Mutating a nanobody against a SWIM-type domain-containing protein

The target, a SWIM-type domain-containing protein: MNKDLDRIQSIVSEKRVKLHVFKPTQRKIWTVVGKGQEHWIDPDSNYCSCPGFYFGKLIGKTICYHLESAHLARHQNQVEEIVFSDDEFSDFLSGLIDDL

The starting nanobody (both chains are numbered sequentially): QVQLVESGGGVVQPGRSLRLSCAASGSIFSTYAVGWYRQAPGKQRELVASISSNGAYTNYADSVKGRFTISRDNSKNTMYLQMNSLKPEDTAVYYCYAYGFFAGPDGSLEFPEYWGQGTQVTVSS

All structures and binding effects described here were computed, and none was measured.

Round 1 combined F101S and D106N in the nanobody's CDR3. Phe101 had rested against the target's Phe84, Glu88, Asp91 and Phe92, while Asp106 had no steady partner. With both present, the nanobody's hold was predicted to loosen, and the starting sequence remained the working design. The variant could not be placed reliably on the target. Losing the aromatic ring was the likelier cause, though the mutations were not tested separately.

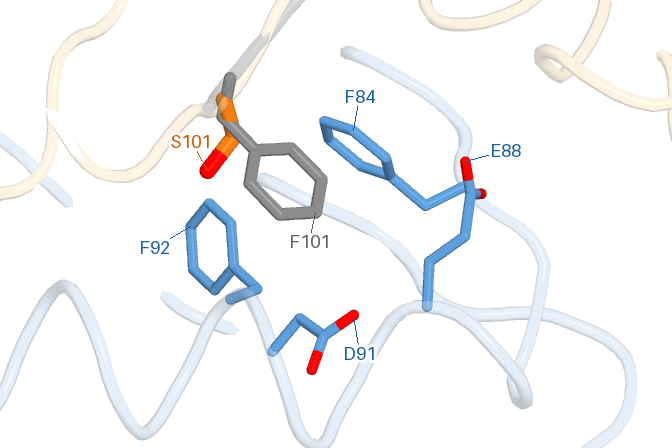
F101S beside target Phe84, Glu88, Asp91 and Phe92, with the old side chain gray, the new one orange and target residues blue. In every panel, a dashed line is a polar contact in that particular model; the description keeps to bonds found in a majority of the models.

Round 2 made F101W, A103R and S108G in CDR3. Phe101 had the contacts just described, Ala103 had no lasting ones, and Ser108 grazed the target's Asp99. With these in place, predicted binding was stronger, and the variant became the working design. Trp101 kept the old packing and added a hydrogen bond to the target's Glu88. Arg103 hydrogen-bonded to the target's Ser94 and formed a salt bridge with Asp98, while Gly108 still only grazed Asp99. A larger ring and a positive charge plausibly suited this acidic helical surface, but no single mutation could be credited.

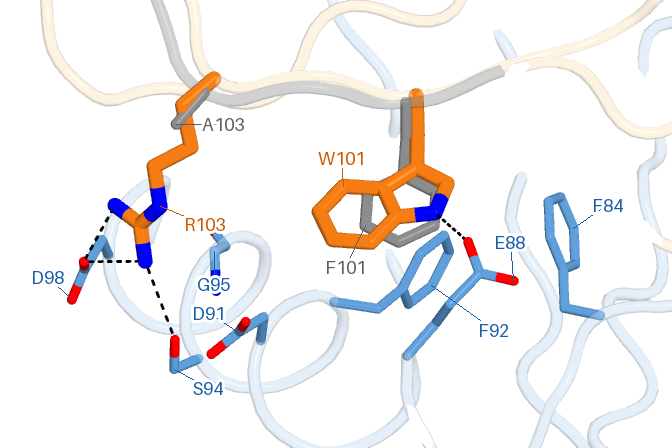
F101W and A103R with target Phe84, Glu88, Asp91, Phe92, Ser94 and Asp98.

Round 3 paired S53A in CDR2 with Y97P at the base of CDR3. Ser53 had lightly touched the target's Glu88, and Tyr97 had brushed its Lys18, Glu80 and Ile82. Benchmarked against the working design, the variant ranked far lower for predicted binding. No dependable pose emerged. Such light contacts hardly explained the drop, but proline lacks a backbone NH and may have disrupted the strand leading into CDR3.

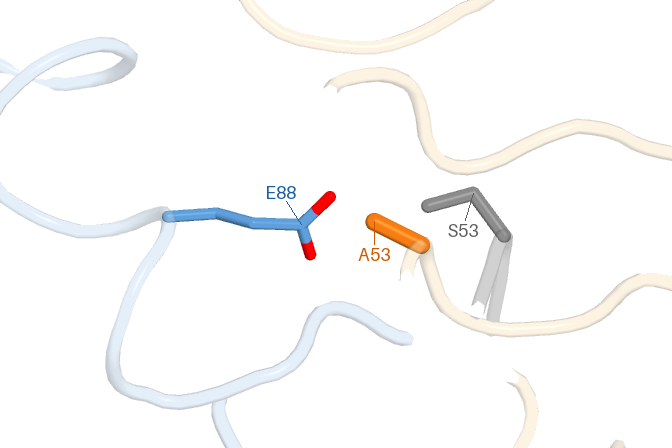
S53A near target Glu88.

Round 4 tested T58Q in CDR2, where Thr58 made a backbone hydrogen bond to the target's Lys23. Next to the working design, the variant was predicted to bind about equally well, and it was not kept. Gln58 made the same bond, which probably explained the tolerance, since a backbone contact depends little on the side chain.

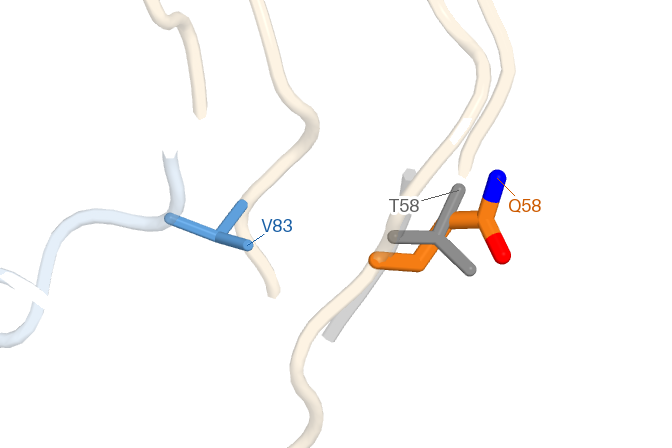
T58Q near target Val83.

Round 5 introduced F111H in CDR3. Phe111 had lain against the target's Glu38 and Phe92. With histidine there, the modelled hold loosened greatly, and the complex had no trustworthy arrangement. Histidine is also a flat ring, but it is smaller and more polar, so this site appeared to need a hydrophobic partner for the target's Phe92.

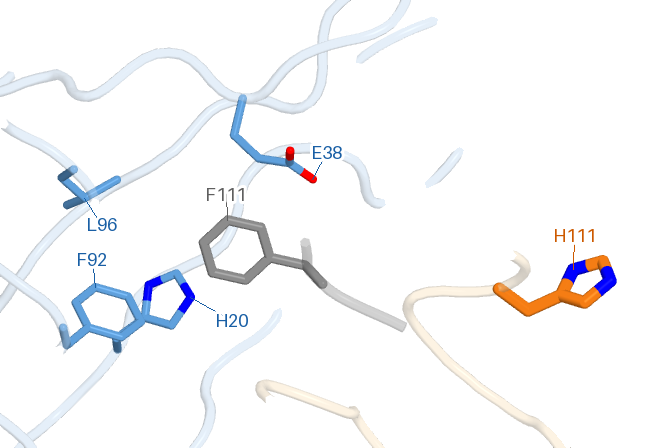
F111H laid onto the earlier design's pose, with target His20, Glu38, Phe92 and Leu96.

Round 6 combined S50Y in CDR2 with Y99L and F111W in CDR3. Ser50 had skimmed the target's Val83, and Phe111 met its Glu38 and Phe92. Tyr99 had packed against the target's Lys18, His20, Ile82 and Phe84 and hydrogen-bonded to His20. With all three in place, predicted binding was much weaker than for the working design, and no pose was convincing. Leucine could not supply tyrosine's hydrogen bond, and the bulkier residues at 50 and 111 may have crowded the interface. Any of these could have been responsible.

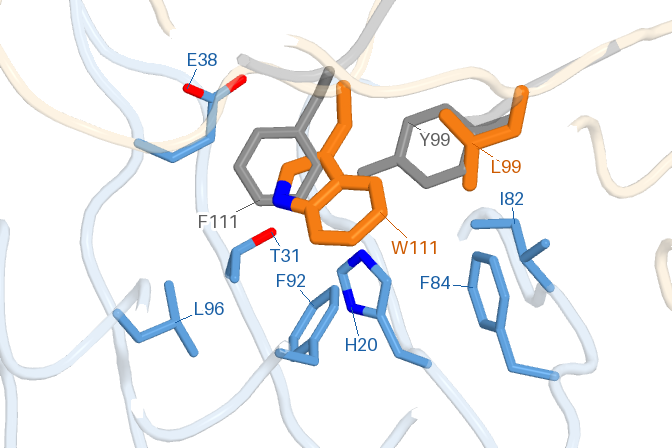
Y99L and F111W laid onto the earlier design's pose, with target His20, Glu38, Ile82, Phe84 and Phe92.

Round 7 made S52T in CDR2 and G104R in CDR3. Ser52 had leaned on the target's Phe84, and Gly104 had no regular contact. The variant ranked higher for predicted binding and became the working design. Thr52 packed on both Val83 and Phe84 of the target, while Arg104 just reached its Gly36. Elsewhere, the nanobody's Phe111 gained the target's Val33 and Arg103 settled against Ser94, although Thr58 lost its backbone bond. Threonine's extra methyl group may have suited the hydrophobic strand, and arginine the nearby acidic surface, but their shares were unresolved.

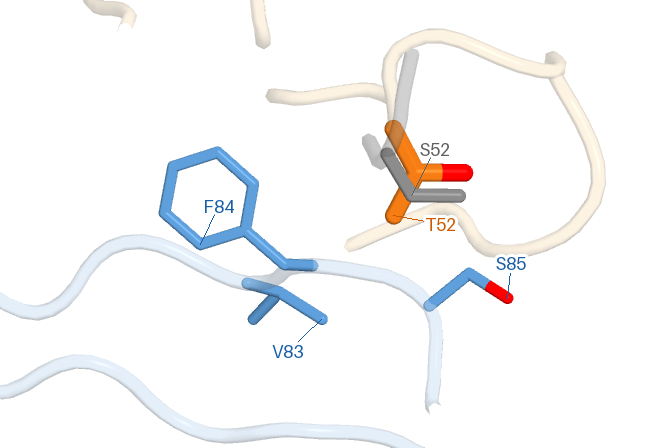
S52T against target Val83, Phe84 and Ser85.

Round 8 tried R104Y, replacing the arginine that had only brushed the target's Gly36. Next to the working design, the variant was predicted to bind worse. Tyr104 found no steady partner. The nanobody also lost the hydrogen bond from Arg103 to target Ser94, and the packing of Leu109 on target Phe92 and Phe111 on target Val33. Arg104 therefore seemed to help indirectly, through its charge or its effect on the loop's shape.

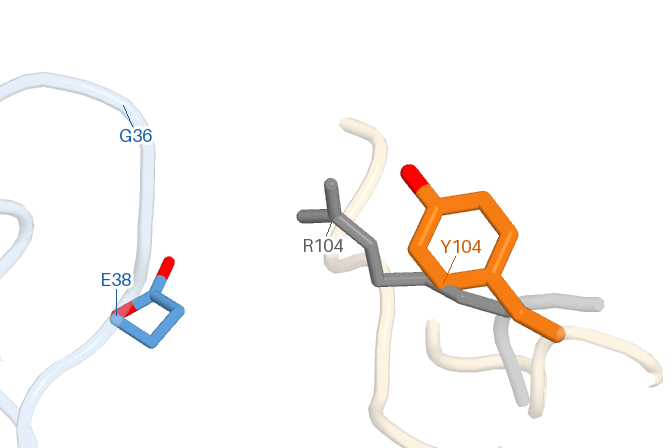
R104Y near target Gly36 and Glu38.

Round 9 introduced G108E in CDR3. Gly108 had sat in slight contact with the target's Gly95, Asp98 and Asp99. With glutamate present, the hold was expected to loosen. Glu108 pressed against the target's Asp99, while the nanobody's Arg103 and Phe111 lost packing on target Ser94 and Val33, respectively. Added bulk and a negative charge beside an acidic helix probably displaced the loop.

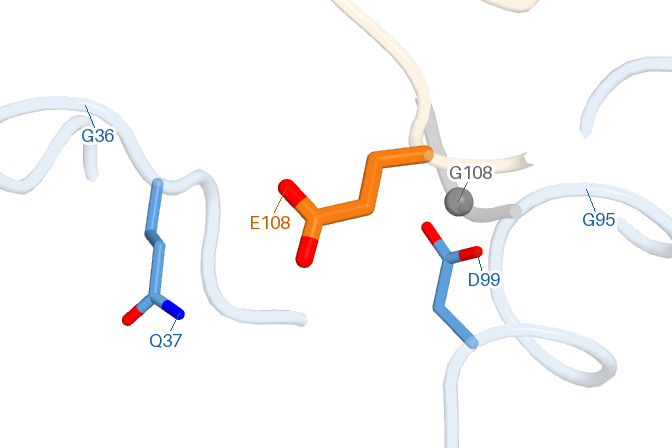
G108E with target Gly36, Gln37, Gly95 and Asp99.

Round 10 paired S53D with Y99D. Ser53 now hydrogen-bonded to the target's Glu88, and Tyr99 still lay among its Lys18, His20, Ile82 and Phe84. With both aspartates in place, computed binding was far weaker, and the nanobody had no reliable placement. Asp53 would have faced a like charge, and Asp99 of the nanobody would have put a short, charged group on a partly hydrophobic patch. Either could have been costly.

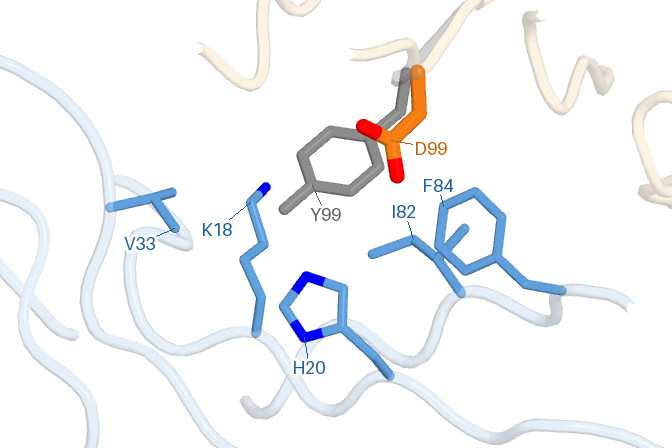
Y99D laid onto the earlier design's pose, with target Lys18, His20, Val33, Ile82 and Phe84.

Round 11 made Y99F, G108F and L109T in CDR3. Tyr99 had been bonded to the target's His20, Gly108 lay close to the helix, and Leu109 packed on the target's Phe92, Gly95 and Leu96. Benchmarked against the working design, the variant ranked much lower for predicted binding, with no credible pose. It had lost a hydroxyl, gained a ring in a probably tight space and shortened a hydrophobic side chain, so the cause could not be isolated.

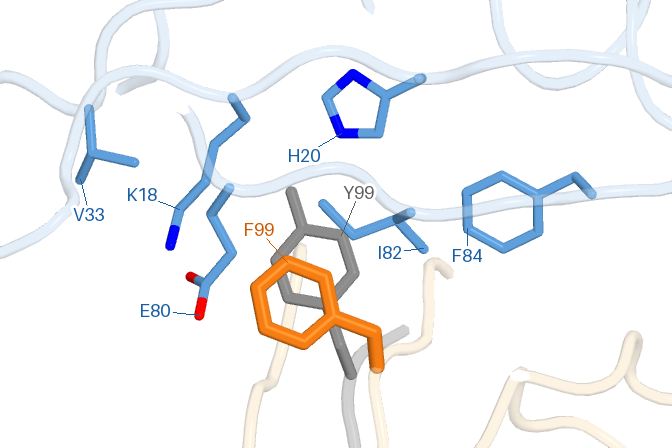
Y99F among target Lys18, His20, Val33, Glu80, Ile82 and Phe84.

Round 12 combined T52I, Y99E and R103H. Thr52 had rested on the target's Val83 and Phe84, Tyr99 on the patch around its His20, and Arg103 had engaged its Ser94 and Asp98. Next to the working design, the variant was predicted to bind far worse. Its position on the target was uncertain. Glutamate offered no ring for packing, and histidine, shorter than arginine and mostly neutral, was unlikely to preserve the salt bridge. The effect of Ile52 could not be judged.

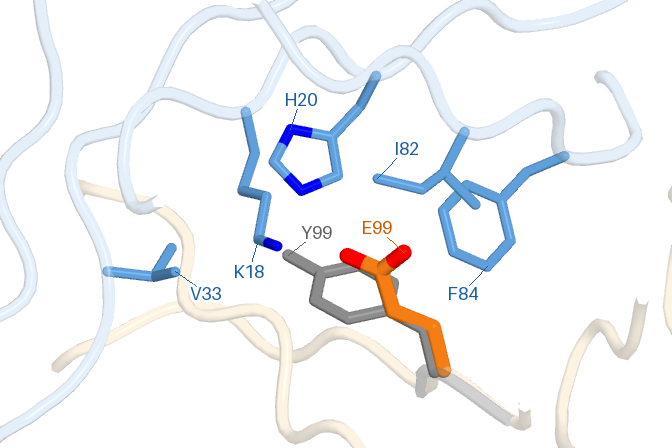
Y99E laid onto the earlier design's pose, with target Lys18, His20, Val33, Ile82 and Phe84.

Round 13 paired Y99F with G108D, changing the tyrosine bonded to the target's His20 and the glycine beside its Asp99. With both present, the predicted hold loosened sharply. Phe99 packed on the target's Glu80 and Ile82 but no longer engaged Lys18, His20 or Phe84. Asp108 sat against the like-charged target Asp99, and the nanobody's Leu109 and Phe111 lost some packing. A new salt bridge from framework Arg45 to target Glu80 did not compensate. The shift suggested that tyrosine's hydroxyl helped position the ring, though repulsion at 108 probably contributed too.

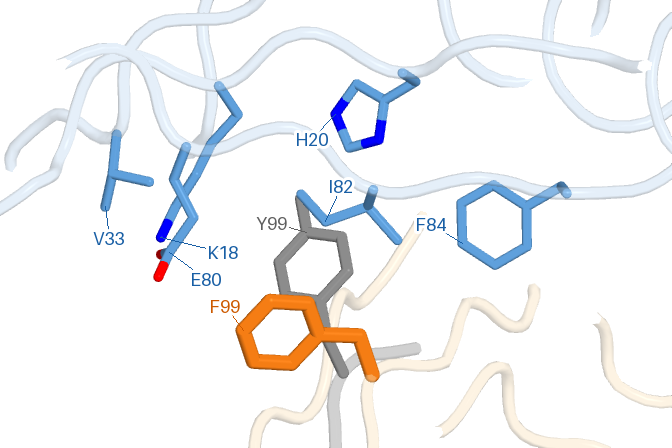
Y99F with target Lys18, His20, Glu80, Ile82 and Phe84.

Round 14 made T52F and Y57L in CDR2, along with R103H. Thr52 had contacted the target's Val83 and Phe84, Tyr57 its Lys23 and Pro24, and Arg103 its Ser94 and Asp98. With these mutations in place, modelled binding was much weaker than for the working design, and no pose could be trusted. Phenylalanine may have been too large for position 52, while the other changes removed a broad ring and a positive charge.

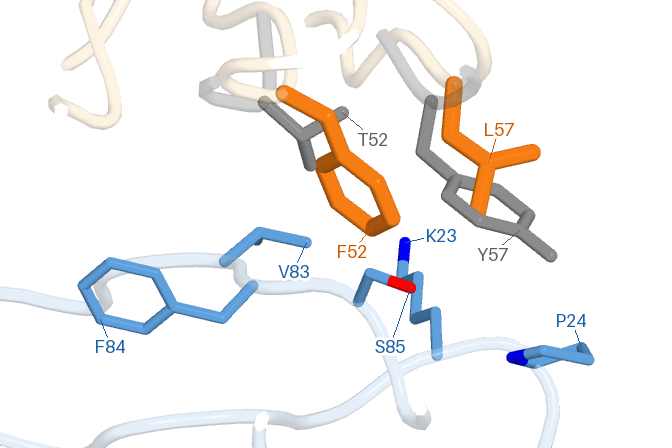
T52F and Y57L with target Lys23, Pro24, Val83, Phe84 and Ser85.

Round 15 tested Y99N with G108N. Again, Tyr99 had covered the patch around the target's His20, and Gly108 had skirted its Gly95, Asp98 and Asp99. The variant ranked far below the working design for predicted binding and gave no dependable complex. Asparagine can form hydrogen bonds, but it probably lacked the reach and surface needed at 99, and it may have crowded position 108 even without a charge.

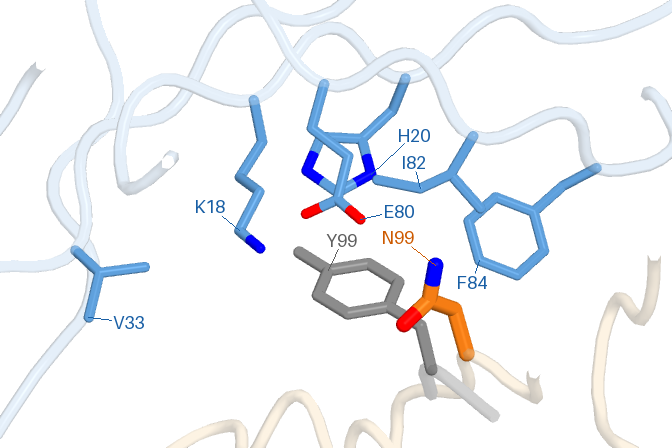
Y99N among target Lys18, His20, Val33, Glu80, Ile82 and Phe84.

Round 16 introduced D106G in CDR3, where Asp106 had no stable contact with the target. Next to the working design, the variant was predicted to bind better, and it was carried forward. Gly106 had no stable contact either, and the nanobody's Arg103 even lost its packing on target Ser94, so contacts did not explain the gain. Removing a negative charge near an acidic surface, or letting the loop turn more easily, may have helped.

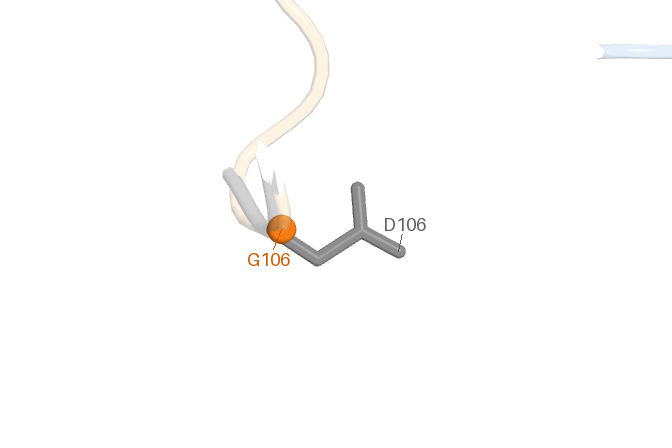
D106G, with no target residue close enough to be drawn.

Round 17 tried L109H. Leu109 had nestled against the target's Phe92, Gly95 and Leu96. With histidine present, the computed hold loosened greatly. His109 kept only the contact with Gly95, and the nanobody's Tyr99, Arg103 and Phe111 also lost interactions. A polar ring apparently could not replace leucine on the hydrophobic face of the helix, and the disturbance seemed to spread along CDR3.

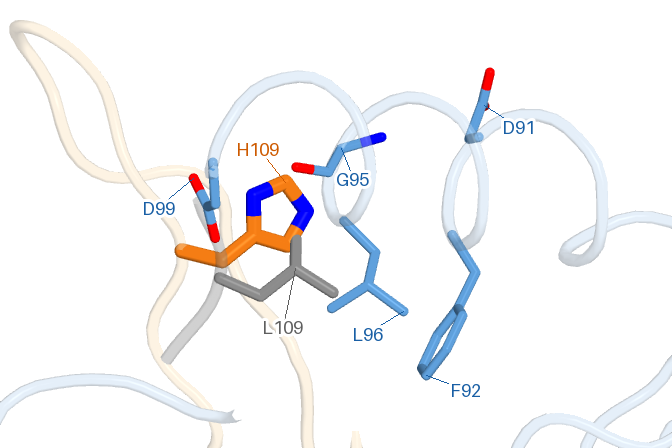
L109H with target Asp91, Phe92, Gly95, Leu96 and Asp99.

Round 18 paired S50R and N54Q in CDR2. Ser50 had no consistent partner, and Asn54 had grazed the target's Ser85 and Asp87. With both in place, predicted binding was weaker than for the working design. Arg50 nevertheless formed a salt bridge with the target's Glu81, hydrogen-bonded to its backbone, and packed on Glu81 and Val83. Gln54 made no steady contact, and the nanobody's Tyr57 lost target Ser85. The contacts did not readily explain the decline, a reminder that a new salt bridge need not improve a design.

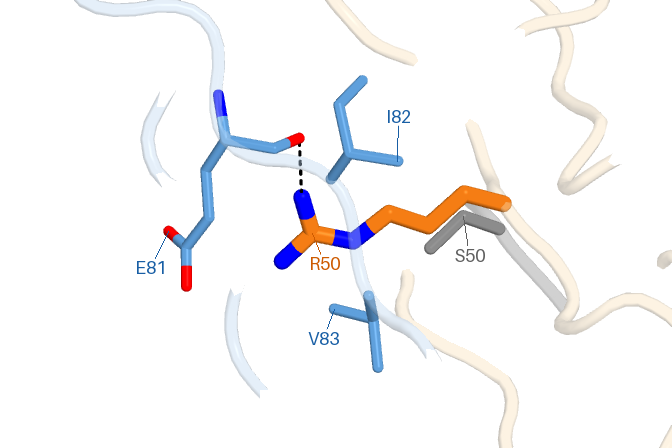
S50R with target Glu81, Ile82 and Val83.

Round 19 combined T58A, Y97I and E113M. Thr58 and Tyr97 had lightly touched the target's Lys23 and Lys18, respectively, and Glu113 in CDR3 formed a salt bridge with that same Lys18. Benchmarked against the working design, the variant ranked far lower for predicted binding. Ala58 kept its light contact, Ile97 had no steady one, and Met113 merely grazed the target's Glu80. Losing the salt bridge was a plausible cause, although Tyr97 may also have supported the base of the loop.

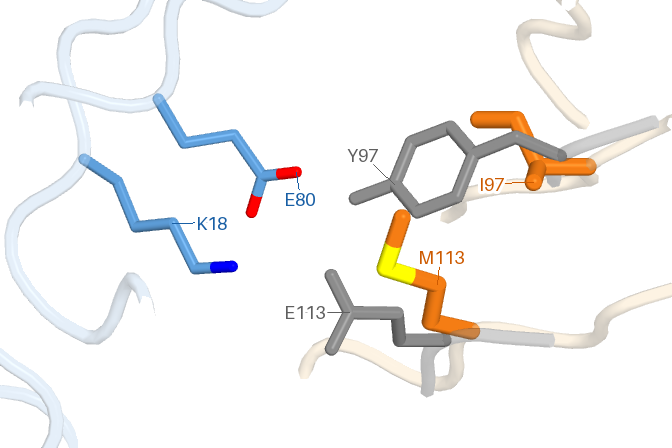
E113M and Y97I near target Lys18 and Glu80.

The best design overall came from round 16 and carried S52T, F101W, A103R, G104R, D106G and S108G. It had a confidently modelled interface and was predicted to bind far better than the starting nanobody.

Its sequence: QVQLVESGGGVVQPGRSLRLSCAASGSIFSTYAVGWYRQAPGKQRELVASITSNGAYTNYADSVKGRFTISRDNSKNTMYLQMNSLKPEDTAVYYCYAYGWFRRPGGGLEFPEYWGQGTQVTVSS

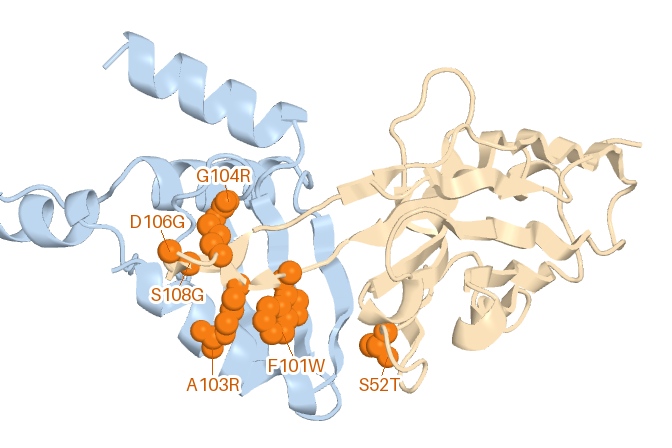
The final complex, with the target pale blue, the nanobody pale orange and side chains that differ from the start as orange spheres.

The predictions favored a binder whose CDR3 covers the target's hydrophobic strand and helix surfaces. Trp101 lay on target Phe84 and Phe92 and bonded to Glu88, Leu109 met target Phe92, Gly95 and Leu96, and Phe111 reached target Thr31, Val33, Glu38, Phe92 and Leu96. Tyr99 supplied a ring for target Ile82 and Phe84 and a hydrogen bond to His20. Every variant that replaced it fared far worse in prediction, though it was never mutated alone.

Around this core, the models favored a modestly sized Thr52 against target Val83 and Phe84, with Ala33 also on Phe84, Tyr57 on Lys23 and Ser85, and framework Tyr37 bonded to Glu80. Arg103 bonded to target Ser94 and the backbone of Asp91, and Glu113 paired with target Lys18. Arginine at 104 and glycine at 106 and 108 were preferred despite making little direct contact, while position 58 tolerated glutamine. The predictions argued against histidine at 109 or 111 and acidic residues at 106 or 108, and, less certainly, against a small polar residue at 101, proline at 97 and bulky side chains at 50.